Side-chain replacements in an antibody Fv against YhcO

A tryptophan, the only one in the uncharacterized protein YhcO from Escherichia coli O157:H7, lies in a largely helical site that mixes hydrophobic side chains with many acidic ones.

Target sequence: MNIYTFDFDEIESQEDFYRDFSQTFGLAKDKVRDLDSLWDVLMNDVLPLPLEIEFVHLGEKTRRRFGALILLFDEAEEELEGHLRFNVRH

Starting antibody Fv: VH: QVQLVQSGAEVKKPGASVKVSCKASGYNFKSYSMHWVRQAPGQGLEWMGYIKARRGEANYHQNFKDRVTMTRDTSISTAYMELSRLRSDDTAVYYCARSISRLNWPHNFGPWGQGTTVTVSS VL: DIVMSQSPSSLSASVGDRVTITCKSSQSLYVSKYGINFLAWYQQKPGKSPKLLIYWASNLESGVPDRFSGSGSGTDFTLTISSLQPEDFATYYCQQSYDGVTFGQGTKLEIK

Folding the sequences together gives this model.
Amino acid sequence: MNIYTFDFDEIESQEDFYRDFSQTFGLAKDKVRDLDSLWDVLMNDVLPLPLEIEFVHLGEKTRRRFGALILLFDEAEEELEGHLRFNVRH
Amino acid sequence: QVQLVQSGAEVKKPGASVKVSCKASGYNFKSYSMHWVRQAPGQGLEWMGYIKARRGEANYHQNFKDRVTMTRDTSISTAYMELSRLRSDDTAVYYCARSISRLNWPHNFGPWGQGTTVTVSS
Amino acid sequence: DIVMSQSPSSLSASVGDRVTITCKSSQSLYVSKYGINFLAWYQQKPGKSPKLLIYWASNLESGVPDRFSGSGSGTDFTLTISSLQPEDFATYYCQQSYDGVTFGQGTKLEIK
């Protein structure tokens, strides 16, 4: 299982995350542009499952800013029955 | 553009069952959860549970778990709620409500059906 | 179930008034992992289905006028209408989605 790490010391906005996510998985520039399009990519067999997504350097302020993304990946892990794994490291 | 159209009013006797339909249009039916909420006359809102349209997985509130079945038919974009062993205190308006987003856990409801009145009387 | 208690049960107000409605939950609705309070507000007019106003305690739903606002965290939440309009006379419900779904008993807002 490959682990893909996203560093929230480097990611400052939702758009930064979508850009980095798209680069990581070789996706077309506008395929992931919001929470709904990200969800569609996760649900529609686009990514090489099984895999793990890891968020690192999430402090209190960063959690508030990116809370919807964290929730999205927790929900996706449950929906995909663990074929997508998601971990948050402080 | 998003519409949820429910089946018509029902009058039932105690002990019977009722099956309410909710036909969806204007969105990708399989991408969202459908919730069922009821409202007794002059009362507040009571959540009954939901069904995930893609795989048909249902989750019920404990008060209805033994009497409710939620299903869907993706070929006609329709969700169903069946409540069995009806009692007079099941008299209510029954609503279907779609999740506001593809995310399930927030359980926030955007579009609502018009409601289906179910009257249970002896 | 998480119990949701609204206050007041009803109130009368005039067009142009500032109105506040409170909602208390029997346990915290805050999840620190997400920085989110799982609390929403709905408006319902007689004979109509409910309409979402506010989600995650303070986020205004698209198309809802900005005279509506939500605040609070944990167990104590407030819906505010900054300048009441004729179309705002309705019943208002808070809703938790932290564990299942529970609605408050409602607050009926009437014209004075």

All structures and outcomes here are computed predictions that only experiments could confirm. Binder residues carry H: for the heavy chain or L: for the light chain, while target residues, such as that tryptophan, W39, have no prefix. Numbering is sequential along each chain and follows no antibody scheme. Each design is built on, and compared with, the best so far, called the parent.

1. The replacement is R to K at position H:55 in CDR-H2, where arginine rests against E79, forms a salt bridge with it and hydrogen-bonds to its backbone. In silico, the design matches the parent and is not kept. Lysine pairs with E81 instead, and H:K52 loses its bridge to E79. The new charge pair may offset the losses.

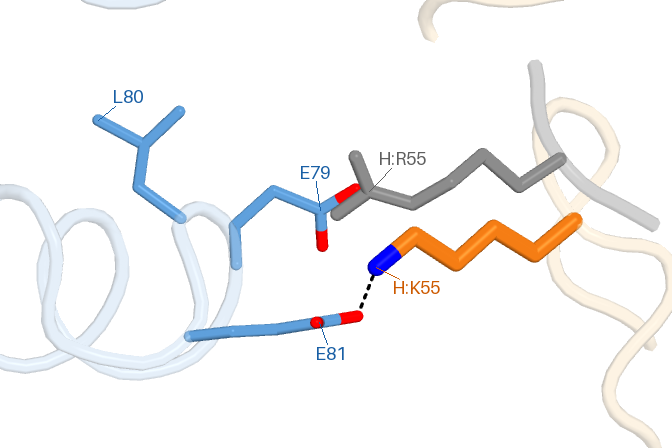
R to K at position H:55, with the old side chain gray, the new one orange and target residues E79, L80 and E81 blue. Dashes in these pictures mark polar contacts in a single prediction; a bond that most other predictions lack is treated as absent in the text.

2. In CDR-H3, R to W at position H:102 replaces an arginine that lies against W39 and forms salt bridges with D36 and D40. The computed result is level with the parent, which stays. Tryptophan contacts L35, W39, A68, L71 and L72, so hydrophobic burial plausibly compensates for the lost charge pairs.

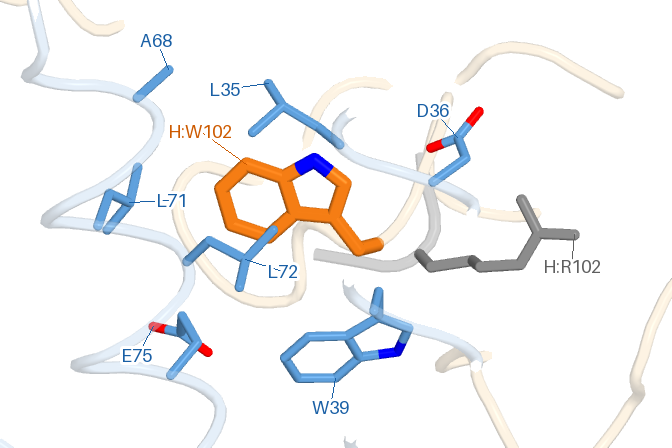
R to W at position H:102, among target residues including L35, D36, W39 and L71.

3. Y to D at position L:34 in CDR-L1 replaces a tyrosine that covers G67, I70, L71 and D74 and hydrogen-bonds to D74. The design underperforms the parent by a wide margin in silico and is dropped. No reliable pose emerges, so its contacts are unknown. Aspartate probably fails to cover the nonpolar patch and may repel D74.

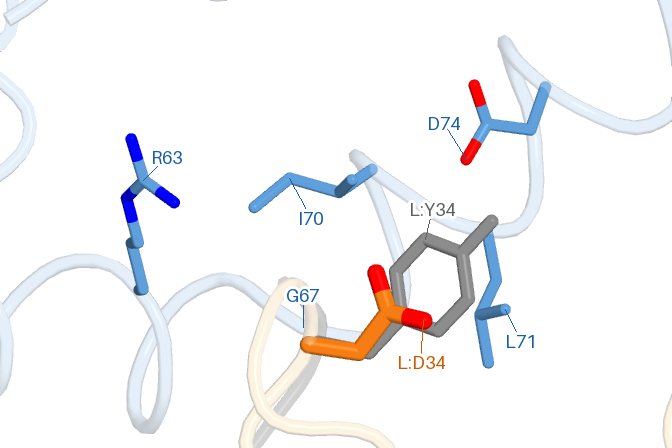
Y to D at position L:34, with target residues R63, G67, I70, L71 and D74.

4. W to R at position H:105 alters a CDR-H3 residue that touches L71 and hydrogen-bonds through its backbone to E75. This design outperforms the parent in silico and takes its place. Arginine keeps those interactions and also lies against E75. Its positive charge likely suits the acidic surroundings, although no salt bridge is modelled.

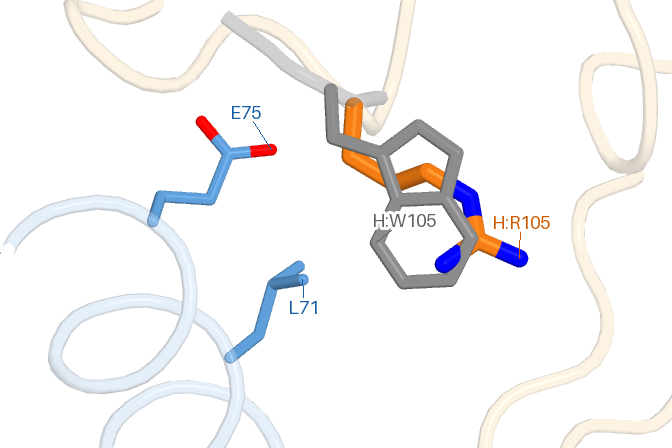
W to R at position H:105, beside target residues L71 and E75.

5. L to F at position H:103 enlarges a CDR-H3 side chain in contact with W39, L71, L72 and E75. Predicted performance is about the same, and the parent stands. Phenylalanine keeps these neighbours and adds L35, while L:Y30 loses a hydrogen bond to R64. The patch seems to accept either hydrophobic residue.

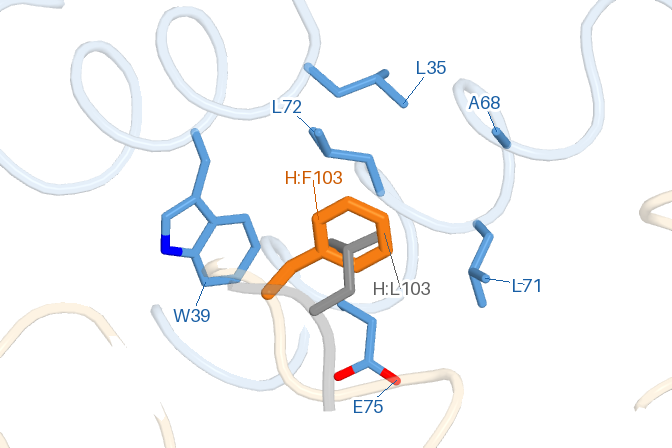
L to F at position H:103, with target residues including L35, W39, L71 and L72.

6. P to W at position H:106 replaces a CDR-H3 proline that sits against L71. In silico the design underperforms, so proline stays. Tryptophan reaches L71 and E75, but the pose shifts, and H:K52 and H:R55 lose their salt bridges to E79. Added bulk or altered loop geometry may cost more than the new CDR-H1 bonds to W39 and N44 return.

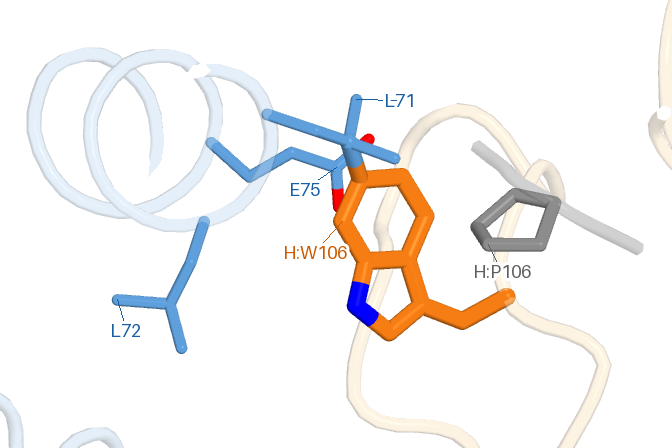
P to W at position H:106, near target residues L71, L72 and E75.

7. R to S at position H:102 removes the arginine that contacts W39 and pairs with D36 and D40. The design outperforms the parent in silico and is carried forward. Serine only grazes E78, but the binder repositions, gaining hydrogen bonds from H:N28 to N44 and from H:S31 to W39 and N44. Meanwhile H:L103 leaves W39 and L72, and H:R55 loses its E79 bridge. The benefit probably comes from the new pose more than from serine's own contact.

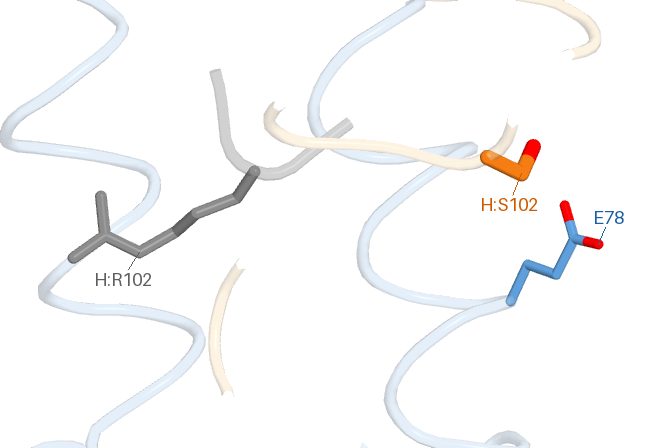
R to S at position H:102 near target residue E78, with the old binder superimposed on the new pose.

8. In CDR-H1, S to N at position H:31 changes a residue that touches M43 and hydrogen-bonds to N44 and, through its backbone, to W39. Slightly outperforming the parent in silico, this design succeeds it. Asparagine preserves those contacts and adds a hydrogen bond to D40, while H:R55 regains its E79 bridge. The amide's longer reach may explain the small gain.

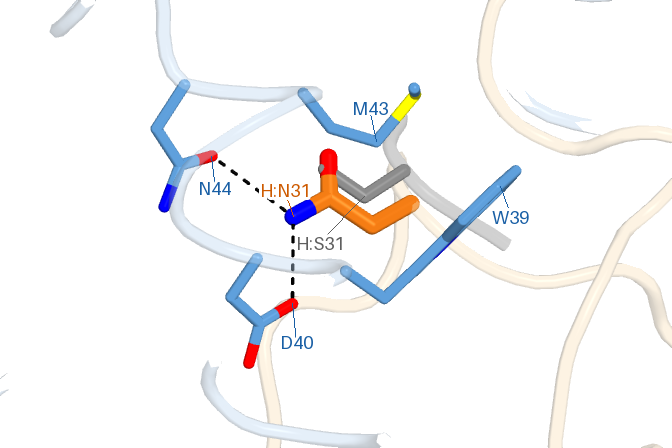
S to N at position H:31, with target residues W39, D40, M43 and N44.

9. S to R at position H:102 restores arginine where serine now rests against E75. The two designs are comparable in silico, and serine is retained. Arginine forms salt bridges with E78 and E79 and bonds to the backbone of E75 and E78, without returning to D36 and D40. Serine's earlier advantage therefore seems to depend on the pose and surrounding sequence.

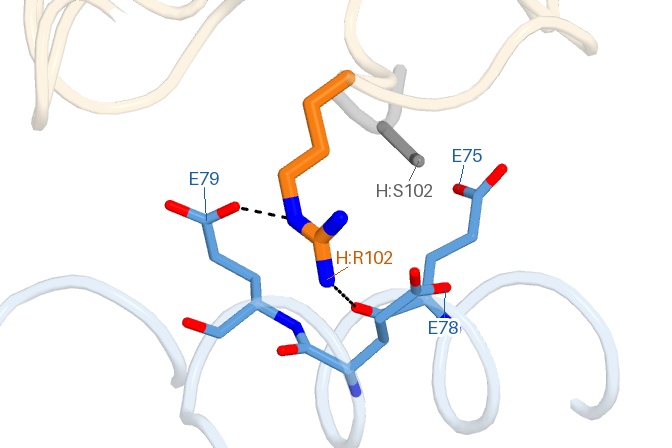
S to R at position H:102 near target residues E75, E78 and E79, with the old binder superimposed on the new pose.

10. Y to L at position L:34 substitutes an aliphatic side chain for the tyrosine that spans G67, I70 and L71 and hydrogen-bonds to D74. The design heavily underperforms in silico and is discarded. Leucine still meets G67, I70 and L71 but not D74, and L:K33 also loses its D74 salt bridge. Together with the aspartate result, this suggests that the position needs both nonpolar coverage and a hydrogen-bond donor.

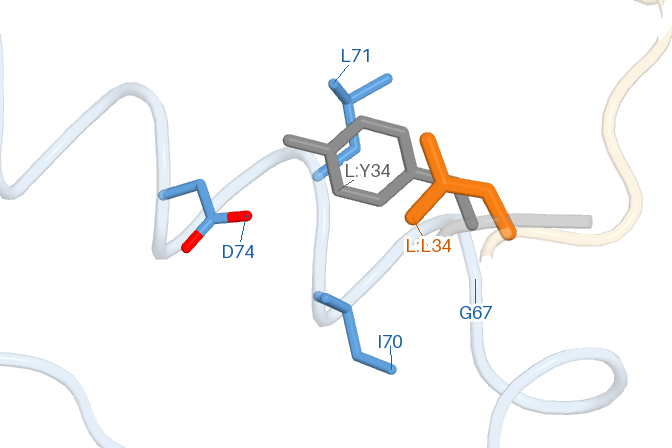
Y to L at position L:34, beside target residues G67, I70, L71 and D74.

11. L to H at position H:103 replaces a leucine that has no consistent target contact in the current parent. The computed outcome hardly moves, so leucine remains. Histidine lies against W39 and E79, but H:R54 and H:R55 lose their bridges to E79, possibly cancelling any benefit.

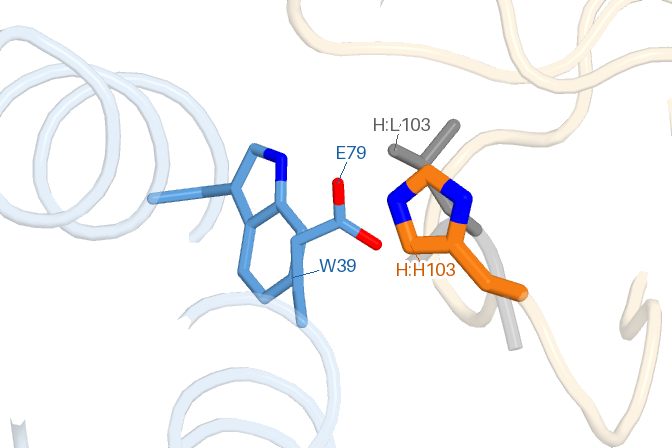
L to H at position H:103, with target residues W39 and E79.

12. S to Q at position L:32 lengthens a CDR-L1 residue that does not reliably reach the target. In silico this design is on a par with the parent and is set aside. Glutamine only brushes E60 and R64, probably too lightly to matter.

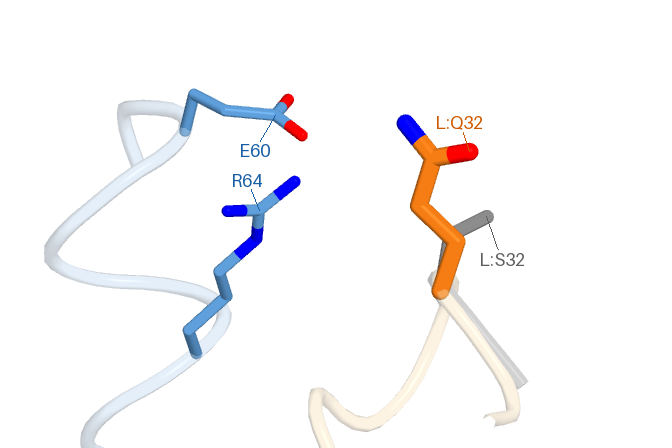
S to Q at position L:32, near target residues E60 and R64.

13. R to S at position H:98, at the base of CDR-H3, removes an arginine in marginal contact with D36. Modelled performance is essentially unchanged, and arginine stays. Serine makes no persistent contact. Elsewhere, a backbone hydrogen bond from H:S102 to D36 and added hydrophobic packing may balance lost bridges to E79.

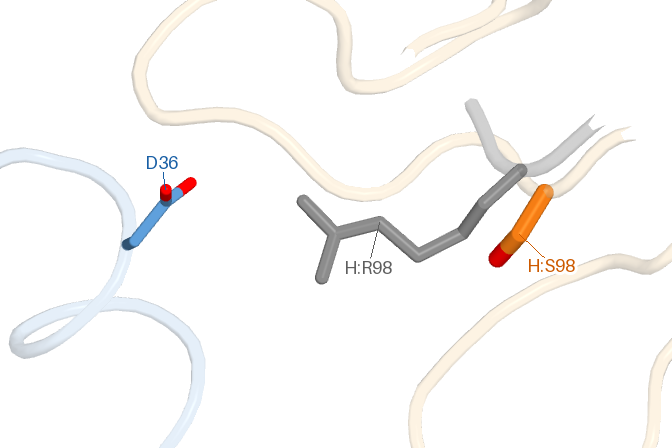
R to S at position H:98, with target residue D36.

14. L to F at position H:103 is tested again, now in a parent whose leucine lacks a stable contact. The design roughly ties in silico and is not adopted. Phenylalanine reaches W39, L71, L72 and E75, while H:H107 gives up L71 and E75. The loop appears to trade one set of contacts for another.

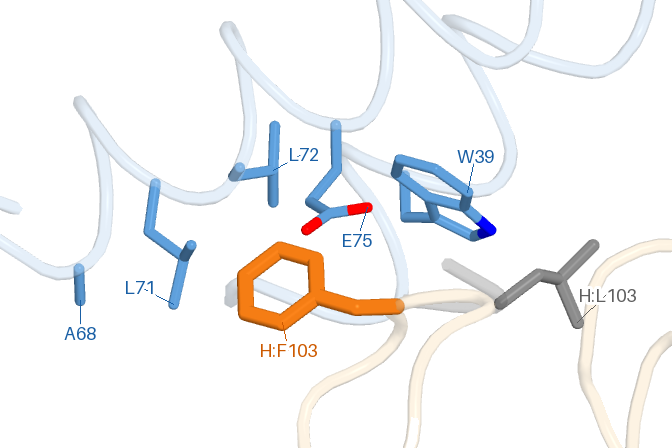
L to F at position H:103 near target residues W39, A68, L71, L72 and E75, with the old binder superimposed on the new pose.

15. K to N at position H:52 removes a CDR-H2 charge that pairs with E79. The prediction shows no clear difference, leaving the parent in place. Asparagine hydrogen-bonds to E79, which suggests that a neutral polar partner is sufficient here.

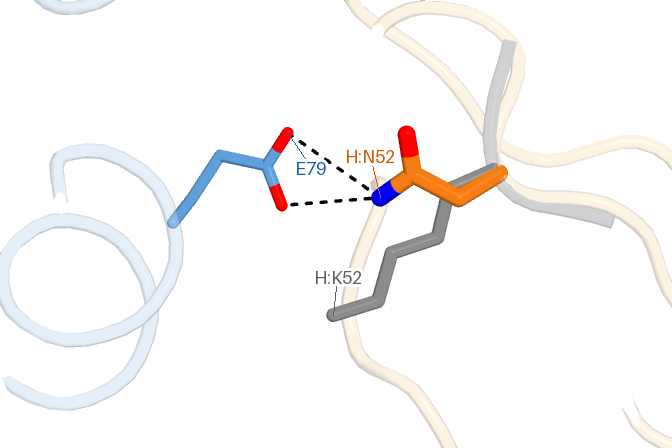
K to N at position H:52, beside target residue E79.

16. This design combines R to K at position H:55 with K to R at position L:33. In the parent, H:R55 forms salt bridges with E79 and E81 and bonds to the E79 backbone, while L:K33 pairs with D74. The combination outperforms the parent in silico, and both replacements are kept. H:K55 retains only the E81 bridge, H:R54 loses its E79 bridge, and L:R33 holds D74 while adding contact with I70. That packing may help, since the H:55 replacement alone is neutral in design 1, but the parent differs there and neither replacement can be credited separately.

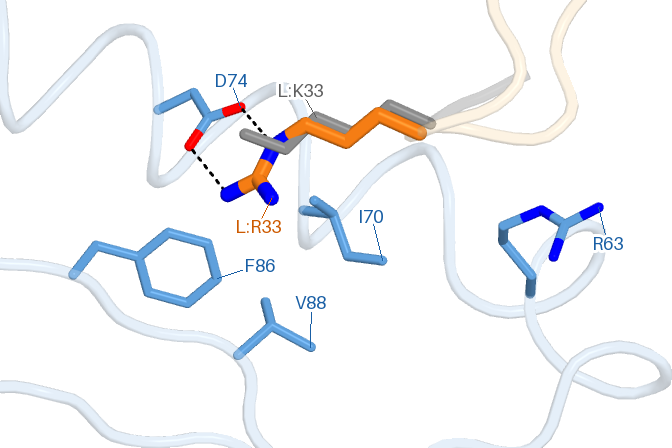
K to R at position L:33, with target residues R63, I70, D74, F86 and V88.

Design 16 is the best overall. It far outperforms the starting Fv in silico, and its interface is predicted with confidence. It differs from the start in carrying H:N31, H:K55, H:S102, H:R105 and L:R33.

Final sequence: VH: QVQLVQSGAEVKKPGASVKVSCKASGYNFKNYSMHWVRQAPGQGLEWMGYIKARKGEANYHQNFKDRVTMTRDTSISTAYMELSRLRSDDTAVYYCARSISSLNRPHNFGPWGQGTTVTVSS VL: DIVMSQSPSSLSASVGDRVTITCKSSQSLYVSRYGINFLAWYQQKPGKSPKLLIYWASNLESGVPDRFSGSGSGTDFTLTISSLQPEDFATYYCQQSYDGVTFGQGTKLEIK

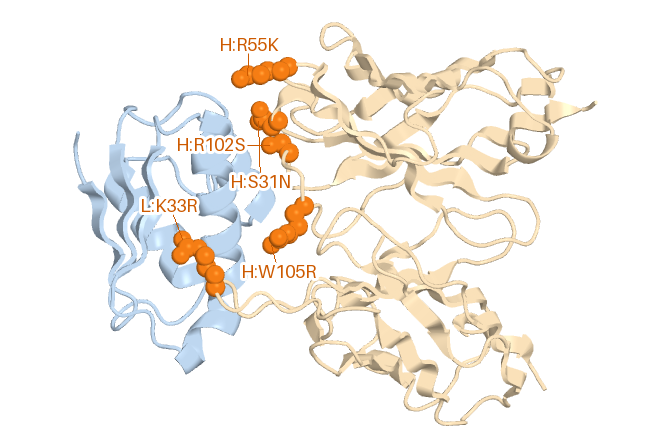
The whole final complex, with the target pale blue, the binder pale orange and side chains that differ from the start as orange spheres.

Against YhcO, the predictions most clearly favor tyrosine at L:34, with its ring over G67, I70 and L71 and its hydroxyl available to D74. Around it, a basic residue at L:33 pairs with D74, and the aromatic L:F38 and L:W56 cover L71 and A68. On the heavy chain, asparagine is slightly preferred at H:31, where it joins H:Y32 in hydrogen bonding and packing around W39, D40, M43 and N44. Basic residues at H:52, H:55 and H:98 meet E79, E81 and D36, although the charge at either H:52 or H:98 appears dispensable.

In CDR-H3, the predictions favor arginine over tryptophan at H:105 and, depending on context, serine at H:102. Larger aromatic residues at H:102 or H:103 add hydrophobic contact without a computed benefit. The replacements to avoid, by these predictions, are tryptophan for the proline at H:106 and, above all, aspartate or leucine for the tyrosine at L:34.